Student: The target is DsrB, a small protein from Enterobacterales, and the sequence may be only one domain of it: MKLHERVTVKTDGGPRRIGTIQAIEEFSEGVMYLVALDEYPTGIWFFNETSHPDGIFVEPLTEPAK
The binder is an antibody Fv with a heavy and a light variable domain, VH and VL, and this is the starting design: VH: QVQLQESGPGLVKPSETLSLTCTVSGGSIGFGALYWGWIRQPPGKGLEWIGSINASGSTNYNPSLKSRVTISVDTSKNQFSLKMNSMTAADTAVYYCARELEVDFDGSLDRLSYLFNYWGQGTLVTVSS VL: QSALTQPPSVSGAPGQRVAISCTGSSANIGAGNYVHWYQQLPRTAPKLLIYGNYRRASGVPDRFSGSQSGTSASLVITGLQPEDEADYFCQSQDSSTGELVFGTGTKVTVL

This is the structural model for those sequences.
């Protein structure tokens, strides 16, 4: 995932929230994304933990067709 | 890579005001989702959070210091600053500036966590007559 | 004042295991707030070591690990190396005040 890409973010059991990547920080165990959520445009950092499937919070927004 | 550098006088007289500036390079302080913090460490002792600020000017202060601390940001100079009034010998310490992240580790959006992932080298401030 | 309690010092021989406790209260770690750890080598600034209770910062060897249970956290160093001689600080936050709180610090000595 890259800067300014539209993404979805897993939050507390509800529908995934849509946002935009504003910054990316690489760590030894994964990647931290600053995401400006549409509902929270100031942004929050979310962490995708590489070695744990349940630790993936940020995913690309899936387009219906090309 | 983001780098932070503290600057200001190393000697302050009792009752006077400390004024420190942190210059940020390798990244923009105007990036609105980041916080910038001040932390101090008396010689041979532990770390104490003083306060934090973001690019929009929103601040959070240590309650024990709040009455005499002001943190400000100047996005055009890529700097943020600390003023601390009524300095005493107990305020002698190394003063650090740091970049602070606001993180949601569990998707709650309610339990945000704050951590300091880049630090300046620190500047010693001695309060002495 | 609000601080997380750590032992003042711990020591071990090269290759040994040392553990550093970080004891908080129901208002900070016990409220479910995350714990971060910083390493401070002699005469240098602190640097982020462990974040979010157990996650290693970039470049941190896997001999460093963190955990949290109840109102306390722990940093464990296995395979202790001479370069691990440093001060270690935990950090969390107080849920009632929003204050960011550091531990009292632990000096690790390698024998």
């Amino acid at each position: 995932m890259k800067l300014h890409e539209r993404v979805t973010v897993k939050t507390d059991g509800g529908p995934r929230r849509i946002g935009t990547i504003q910054a990316i920080e690489e760590f030894s165990e994964g990647v931290m994304y600053l995401v400006a959520l549409d509902e929270y445009p100031t942004g929050i950092w979310f962490f995708n933990e590489t070695s744990h499937p349940d630790g993936i919070f940020v995913e690309p927004l899936t387009e219906p067709a090309k | 890579q983001v780098q932070l550098q503290e600057s200001g006088p190393g000697l302050v007289k009792p009752s006077e005001t400390l004024s420190l500036t942190c210059t940020v390079s390798g990244g923009s302080i105007g990036f609105g989702a980041l916080y910038w913090g001040w932390i101090r460490q008396p010689p041979g002792k532990g770390l104490e959070w003083i306060g934090s600020i973001n690019a929009s000017g929103s601040t959070n202060y240590n309650p024990s210091l709040k009455s005499r601390v002001t943190i400000s940001v100047d996005t055009s100079k890529n700097q943020f600053s600390l003023k601390m009034n009524s300095m005493t010998a107990a305020d002698t310490a190394v003063y650090y500036c740091a970049r602070e992240l606001e993180v949601d580790f569990d998707g709650s959006l309610d339990r945000l966590s704050y951590l300091f992932n880049y630090w300046g080298q620190g500047t010693l401030v001695t309060v002495s007559s | 004042q609000s601080a997380l309690t750590q032992p003042p010092s711990v020591s071990g021989a090269p290759g040994q295991r040392v553990a550093i406790s970080c004891t908080g209260s129901s208002a900070n770690i016990g409220a479910g707030n995350y714990v971060h750890w910083y390493q401070q080598l002699p005469r240098t600034a602190p640097k982020l070591l462990i974040y979010g209770n157990y996650r290693r910062a970039s470049g941190v060897p896997d001999r460093f690990s963190g955990s949290q249970s109840g109102t306390s956290a722990s940093l464990v160093i296995t395979g202790l190396q001479p370069e691990d001689e440093a001060d270690y600080f935990c950090q969390s936050q107080d849920s009632s005040t929003g204050e960011l709180v550091f531990g009292t610090g632990t000096k690790v000595t390698v024998l």
How does this design sit on the target?

Tutor: The modelling gives no reliable placement for it, so I can't name a trustworthy contact for any of its residues. Structures and binding outcomes here are all computed, not measured. Residue numbers simply run along each chain as shown. I'll say each time whether a residue belongs to VH, VL or the target.

Student: The first candidate carries VH G32Y + VL S58R. Glycine in CDR-H1 becomes a large aromatic, and a small serine in CDR-L2 becomes a long, positively charged arginine. What did the old residues touch?

Tutor: That can't be said, because the starting pose is uncertain. Predicted binding is essentially unchanged, so the starting design remains the best design so far. The new tyrosine and arginine have no dependable contacts either, and nothing in the model explains the result further.

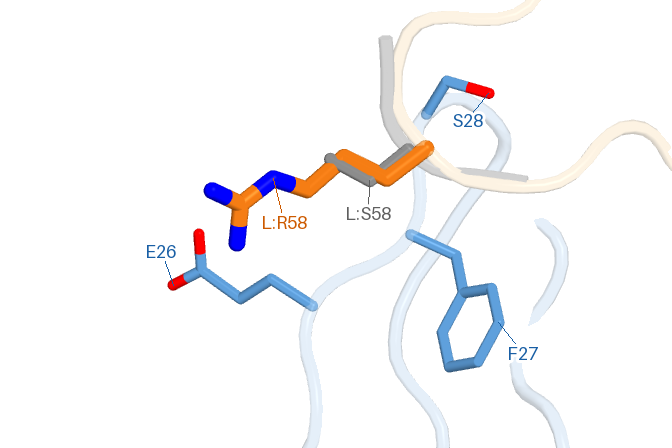
VL S58R near the target's E26, F27 and S28, with the old side chain in gray, the new one in orange and the target's residues in blue. Dashes in these pictures mark polar contacts in a single prediction; the text follows the consensus of the predictions, so the two can differ.

Student: Next, still from the starting design, is VH D106E + S108Y. Both sit in CDR-H3. The first keeps the negative charge on a longer side chain, and the second swaps a small polar residue for a bulky aromatic one.

Tutor: The old contacts are again unknown. This pair is disfavored by the calculation, by a plain margin, and neither mutation is kept. The new residues aren't placed reliably. One possible reason is that the added bulk fits poorly in this part of the loop, but the pair can't tell us which residue matters more.

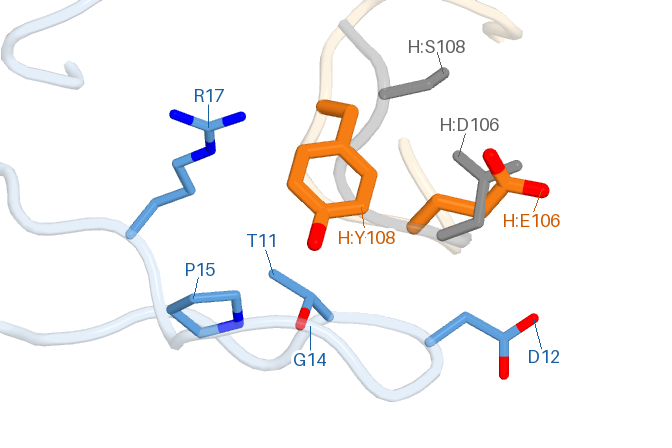
VH D106E and S108Y near the target's T11, D12, G14, P15 and R17, with the old binder laid onto the new pose.

Student: What about VH F105K + VL Y51W? A CDR-H3 aromatic becomes a charged lysine, while a framework tyrosine becomes tryptophan, another large aromatic.

Tutor: Neither old residue has a contact we can rely on. The calculation sees no real difference from the starting design, which stays the best design so far. The pose is still unsettled with K105 and W51 in place, so the contacts offer no explanation.

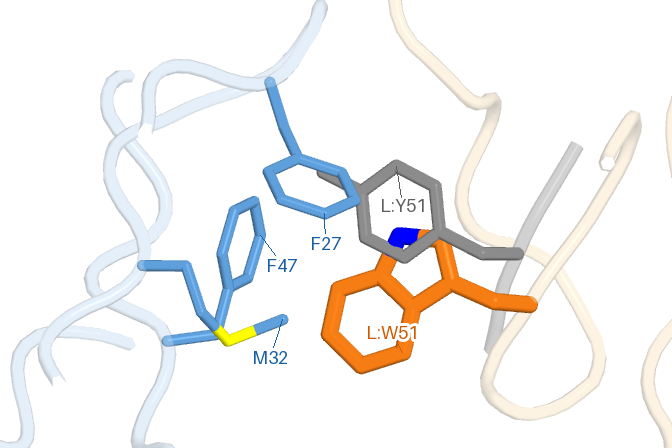
VL Y51W beside the target's F27, M32 and F47.

Student: The next candidate, also from the starting design, is VH Y35D + E102R. An aromatic in CDR-H1 becomes an acid, and an acid in CDR-H3 becomes a base.

Tutor: As before, the old residues can't be assigned contacts. Predicted binding is improved, so both mutations carry forward and this becomes the best design so far. Now there are contacts to read. The R102 side chain hydrogen-bonds to the target's T42 and to the backbone of T42 and G43, while the backbone of R102 pairs with that of the target's W45. D35 has no lasting contact. The likely contributor is arginine's ability to form several hydrogen bonds, though Y35D isn't tested alone.

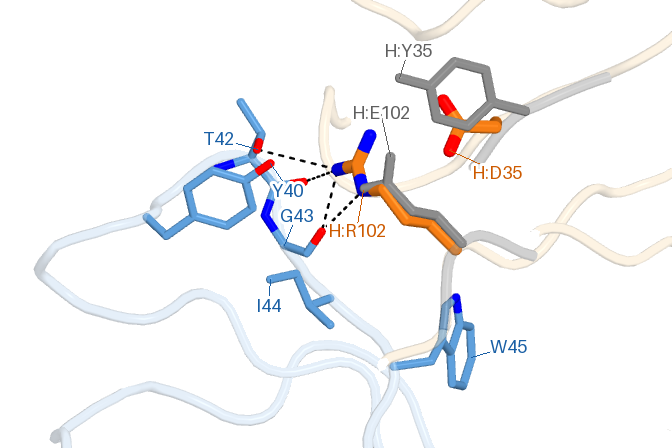
VH E102R and Y35D near the target's Y40, T42, G43, I44 and W45.

Student: From this new best, consider VH R102F + G107K. The arginine becomes a greasy aromatic, and a CDR-H3 glycine becomes lysine. What does G107 do?

Tutor: Its backbone hydrogen-bonds with the backbone of the target's D12, and R102 makes the contacts just described. The pair is predicted to destabilize the complex strongly, so both original residues stay. No trustworthy contact remains at either position. Phenylalanine can't replace arginine's side-chain hydrogen bonds, which may be part of the loss, but the share due to G107K is unknown.

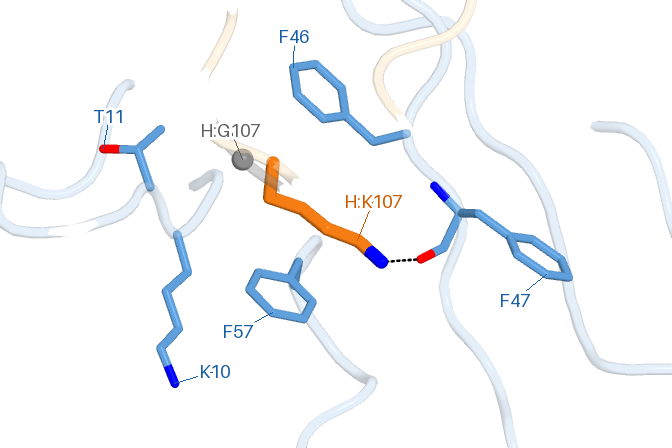
VH G107K near the target's K10, T11, F46, F47 and F57.

Student: Suppose the best design so far takes VH D104P + G107P instead, with two prolines in CDR-H3.

Tutor: D104 pairs backbone to backbone with the target's W45 and lies against F46, and G107 makes its backbone bond with D12. With both prolines, predicted binding is greatly reduced, and the design stays as it was. Neither proline is placed with confidence. Proline is rigid and has no backbone NH to offer, so it probably suits a loop that relies on backbone hydrogen bonds badly. The two effects can't be separated.

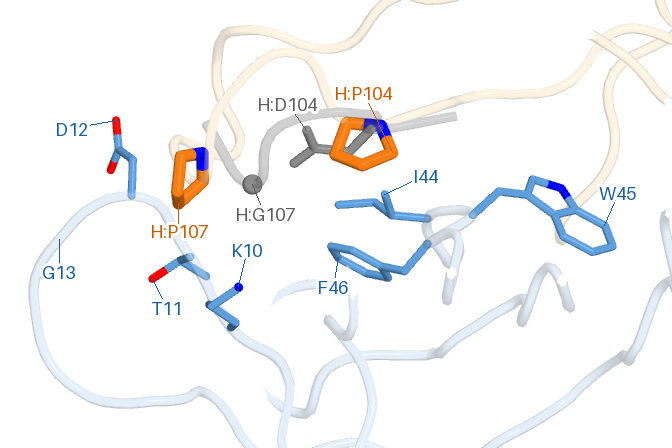
VH D104P and G107P near the target's K10, T11, D12, G13, I44, W45 and F46.

Student: Now VH G107L + VL R55F. Glycine gains a greasy side chain, and a CDR-L2 arginine becomes phenylalanine.

Tutor: G107 still has its backbone bond to D12. VL R55 rests on the target's F47 and forms a salt bridge with E49. The calculation predicts plainly weaker binding, so neither mutation is adopted. Both new residues lack a dependable position. Phenylalanine can't form the salt bridge to E49, but leucine at 107 changes at the same time, so the cause stays open.

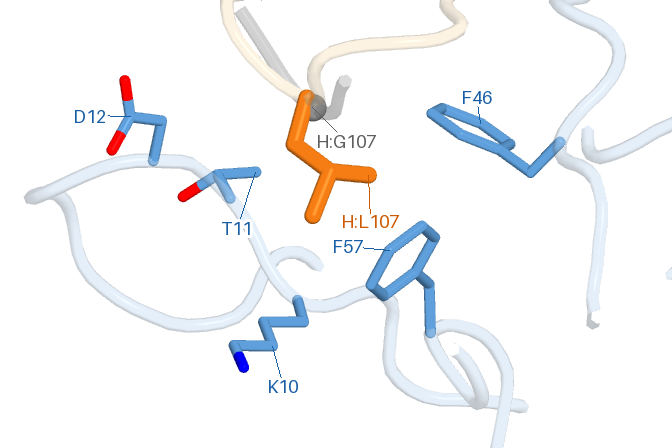
VH G107L near the target's K10, T11, D12, F46 and F57.

Student: What if R102 keeps its positive charge? The candidate is VH R102K + VL S58F, again on the best design so far.

Tutor: R102 has its bonds to T42, G43 and W45, while S58 only grazes the target's E26, F27 and S28. Predicted binding holds steady, with no gain to justify a switch. K102 keeps the side-chain bond to the backbone of G43 and the backbone pairing with W45, but gives up the bonds to T42. F58 grazes the same three residues as the serine did. Lysine seems able to do enough of arginine's job, as it is also positive and can hydrogen-bond.

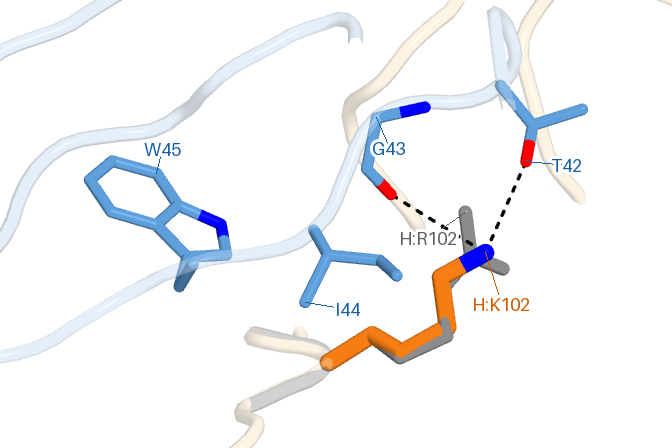
VH R102K near the target's T42, G43, I44 and W45.

Student: Then there is VH L109D + Y118L. A CDR-H3 leucine becomes an acid, and a tyrosine further along the loop becomes leucine.

Tutor: L109 nestles against the target's T11, R17 and F46, and Y118 hydrogen-bonds to E25. The candidate is predicted to weaken binding, clearly though not drastically, and the earlier residues remain. The new pair has no reliable contacts. A charged aspartate is a poor match for the greasy F46, and leucine can't replace tyrosine's hydrogen bond. Either change could contribute.

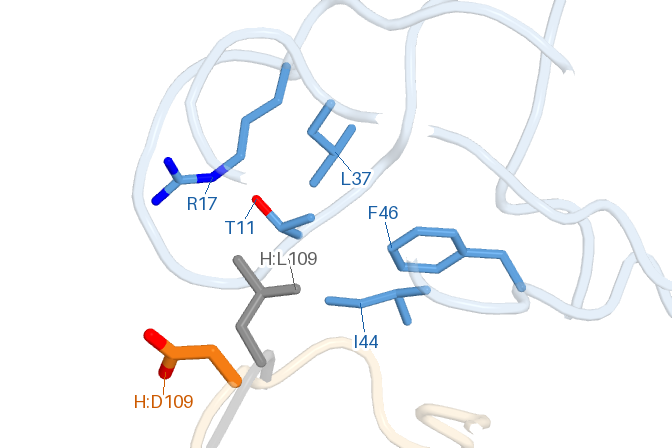
VH L109D near the target's T11, R17, L37, I44 and F46, with the variant laid onto the earlier design's pose.

Student: Here is another change at the same leucine: VH G107D + L109F. This one keeps position 109 greasy but makes it larger, and puts an acid at 107.

Tutor: The starting points are the backbone bond from G107 to D12 and the packing of L109 on T11, R17 and F46. This pair is heavily disfavored by the calculation, so the best design so far is untouched. Neither new side chain has a dependable placement. An acid at 107 would sit near the target's own acid, D12, which may repel it. Phenylalanine's extra size may also matter, and the pair doesn't settle the question.

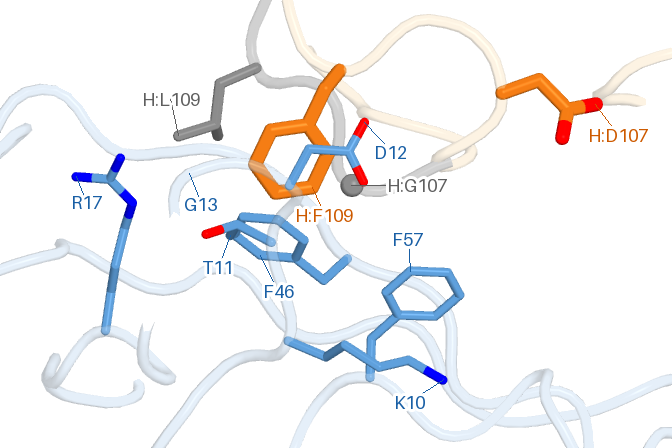
VH L109F and G107D near the target's K10, T11, D12, G13, R17, F46 and F57, with the variant laid onto the earlier design's pose.

Student: The next candidate is VH G32Q + VL A57H, with polar side chains in CDR-H1 and CDR-L2.

Tutor: G32 only brushes the target's T42. The backbone of A57 hydrogen-bonds to S28. Predicted binding comes out level with the best design so far, which is retained. Q32 has no steady contact, while H57 lies against F27 and no longer shows the bond to S28. The new aromatic contact may offset the lost hydrogen bond.

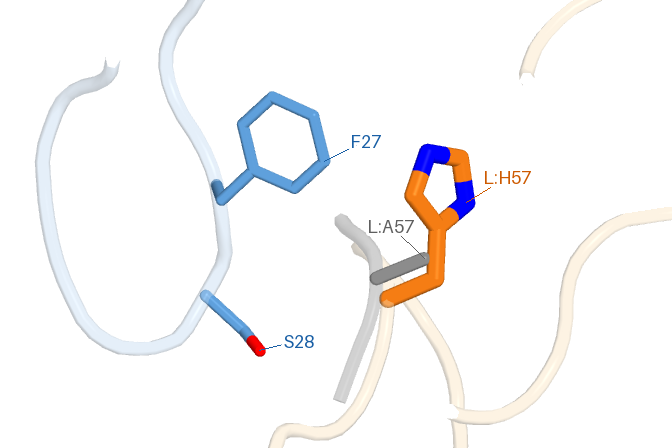
VL A57H beside the target's F27 and S28.

Student: What about VH G32L + L109V? Position 32 turns greasy, and 109 stays greasy but gets a little smaller.

Tutor: The old glycine brushes T42, and L109 packs on T11, R17 and F46. The calculation finds no meaningful change, so both original residues stay. L32 still only brushes T42, and V109 now packs on R17 and L37. Elsewhere, R102 loses its bonds to T42, and VH L34 loses its packing on the target's L34. Valine is probably accepted because it is still a compact, greasy side chain.

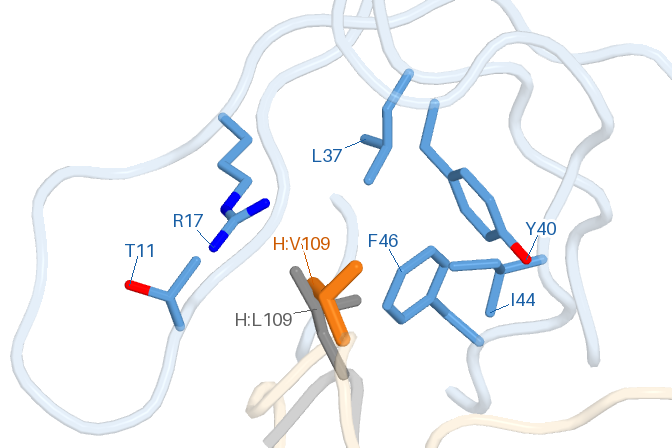
VH L109V near the target's T11, R17, L37, Y40, I44 and F46.

Student: Then VH F105V + L112I, two CDR-H3 swaps that keep both side chains greasy.

Tutor: F105 makes slight contact with the target's F57, and L112 packs on I44. Predicted binding is much the same, and the best design so far doesn't change. V105 and I112 keep those same contacts, which fits the similar chemistry. Around them, VH F31 gains packing on the target's L34 and VH N117 gains a hydrogen bond to E25. In exchange, VH L34 loses packing on the target's L34, R102 loses its bond to the T42 side chain, and VH V103 loses packing on M32.

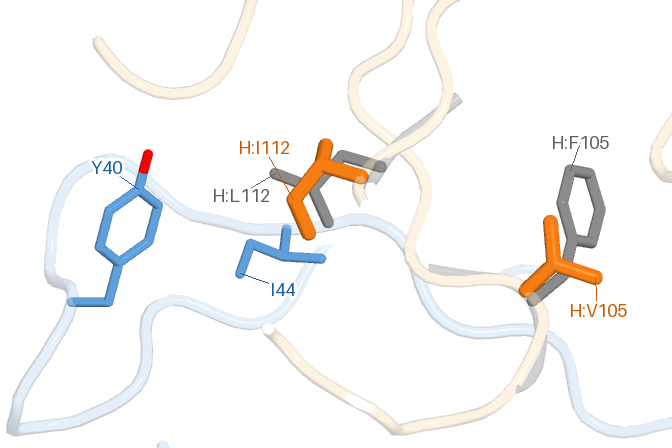
VH L112I and F105V near the target's Y40 and I44.

Student: Back to the arginine: VH L101I + R102E. The first is a subtle change of shape, and the second reverses the charge.

Tutor: L101 packs on the target's W45, next to the R102 bonds to T42, G43 and W45. The pair is predicted to destabilize the complex, by a plain margin, so L101 and R102 are kept. Neither new residue has a settled contact. Glutamate is negative where arginine and lysine are positive, a likely reason for the drop, but L101I may share in it.

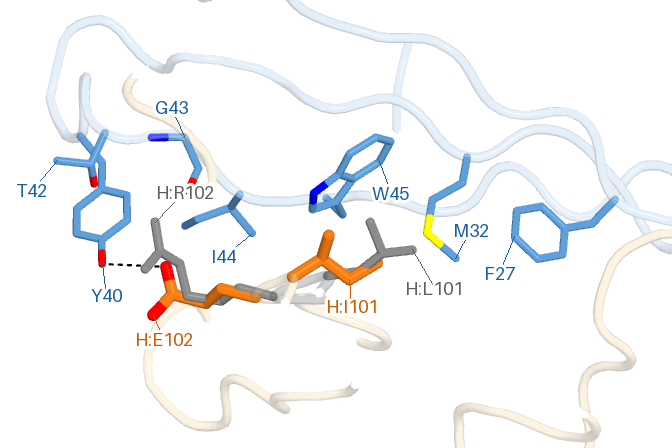
VH R102E and L101I near the target's F27, M32, Y40, T42, G43, I44 and W45.

Student: Now VH R99H + VL R55L, which takes an arginine out of each chain.

Tutor: VH R99 forms a salt bridge with the target's E25. VL R55 has one with E49 and also rests on F47. Even so, the pair is favored by the calculation, and by a plain margin. Both mutations join Y35D + E102R in the new best design so far. H99 merely grazes W45, L55 packs on F47 and E49, and VH Y118 now packs on E25. R102 loses its bond to the T42 side chain. Leucine's greasy match to F47 may help, but the contacts don't fully explain why giving up two salt bridges pays, or which mutation matters more.

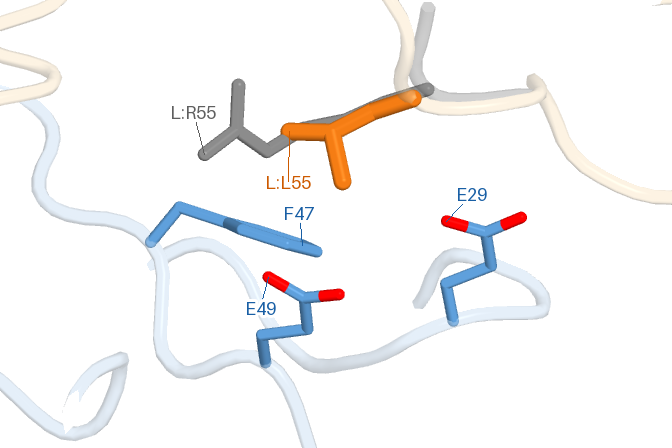
VL R55L near the target's E29, F47 and E49.

Student: On that updated design, consider VH R102L + G107L, with leucine at both CDR-H3 positions.

Tutor: R102 now bonds through its side chain to the backbone of G43 and pairs with W45 through its backbone. G107 keeps its backbone bond to D12. Binding is predicted to be far weaker, so both residues stay. The leucines have no reliable contacts. Leucine can't make arginine's side-chain hydrogen bond, which may explain part of the loss, but the two changes aren't separated.

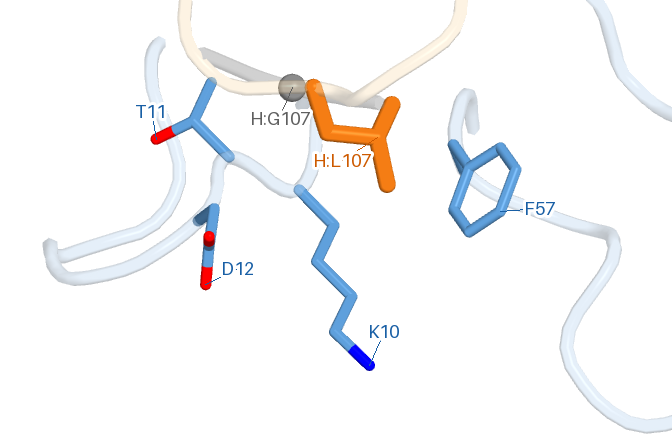
VH G107L near the target's K10, T11, D12 and F57.

Student: Next is VH D104G + VL Y51V. Both mutations remove side-chain bulk.

Tutor: D104 pairs with W45 through its backbone and lies against F46. Y51 packs on F27, M32 and F47. This candidate is predicted to strengthen binding by a large margin, and both mutations are carried forward. G104 keeps the backbone pairing without the F46 contact, and V51 packs on F27 alone. The backbone of L109 gains a hydrogen bond to D12, and VL L48 gains packing on F27. There are costs too: VH D110 comes close to the like-charged D12, VH L34 loses its packing on W45, and the backbone of VL R56 loses its bond to S28. Removing an acid from beside a greasy phenylalanine may help, but the contacts don't account for so large a gain.

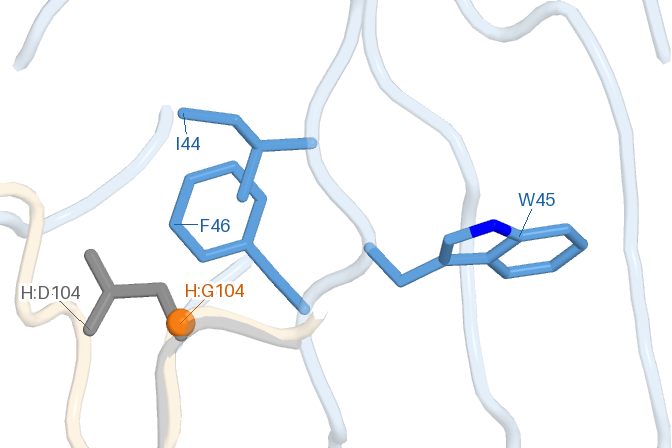
VH D104G near the target's I44, W45 and F46.

Student: And on this new best, VH D106E + G107L?

Tutor: D106 packs on the target's F57, and G107 holds its backbone bond to D12. Predicted binding falls sharply, and neither mutation is kept. E106 only grazes F57. L107 does find partners, packing on K10, T11 and F57, but the bond to D12 is gone. L109 also loses its packing on T11 and F46 and its backbone bond to D12, while VH L34 regains packing on W45. Bulk at 107 probably disturbs its neighbors more than its own new contacts repay.

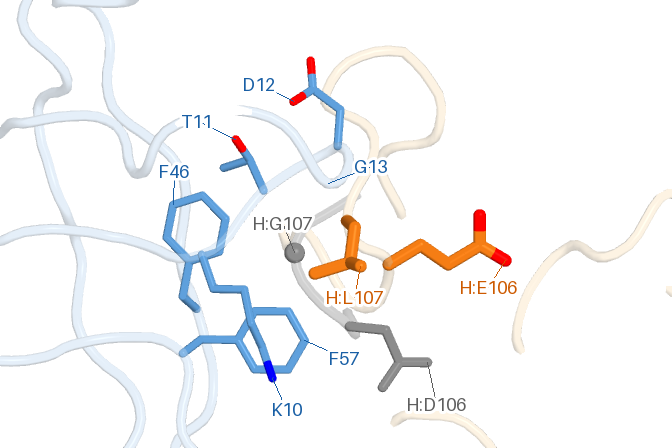
VH G107L and D106E near the target's K10, T11, D12, G13, F46 and F57.

Student: So which design ends up as the overall best?

Tutor: The one with VH Y35D, R99H, E102R and D104G, plus VL Y51V and R55L. It is predicted to bind far better than the starting design, and its modelled interface is now confident. Its sequences are: VH: QVQLQESGPGLVKPSETLSLTCTVSGGSIGFGALDWGWIRQPPGKGLEWIGSINASGSTNYNPSLKSRVTISVDTSKNQFSLKMNSMTAADTAVYYCAHELRVGFDGSLDRLSYLFNYWGQGTLVTVSS VL: QSALTQPPSVSGAPGQRVAISCTGSSANIGAGNYVHWYQQLPRTAPKLLIVGNYLRASGVPDRFSGSQSGTSASLVITGLQPEDEADYFCQSQDSSTGELVFGTGTKVTVL

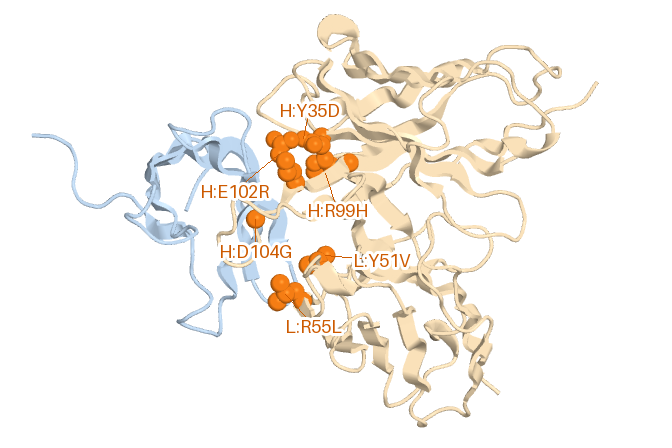
The whole final complex, with the target in pale blue, the binder in pale orange, and the side chains that differ from the start as orange spheres.

Student: What does this target want from a binder?

Tutor: The predictions favor a CDR-H3 that lies along the target's T42 to F46 stretch and reaches the loop at T11 and D12. At VH 102 they favor a positive side chain that can hydrogen-bond. Arginine is the choice, lysine is tolerated, and glutamate, phenylalanine and leucine all appear in weaker candidates, though always with a second mutation.

Student: And the rest of that loop?

Tutor: Keep glycine at VH 107. Lysine, proline, leucine and aspartate there all coincide with losses, again never alone, and the shared feature is the loss of glycine. VH 109 wants a compact greasy residue: leucine or valine, with aspartate and phenylalanine both found in losing pairs. Leucine or isoleucine serves at 112, against I44. Glycine at 104 comes with the largest gain, but shares it with VL Y51V. Aspartate at 106 looks safer than glutamate, and tyrosine at 118 is worth keeping for E25.

Student: What about the light chain, and the positions that hardly matter?

Tutor: VL leucine at 55 suits F47, and valine at 51 suits F27, though each arrives with a VH mutation. VL R56, never varied, forms a salt bridge with the target's E29 in the final model. VH 32 and VL 58 tolerate very different side chains, so they offer little leverage. What the predictions advise against is bulk or proline at VH 107, a negative charge at VH 102 or 109, and the assumption that every salt bridge is worth saving. Whether any of these designs really binds is still unknown.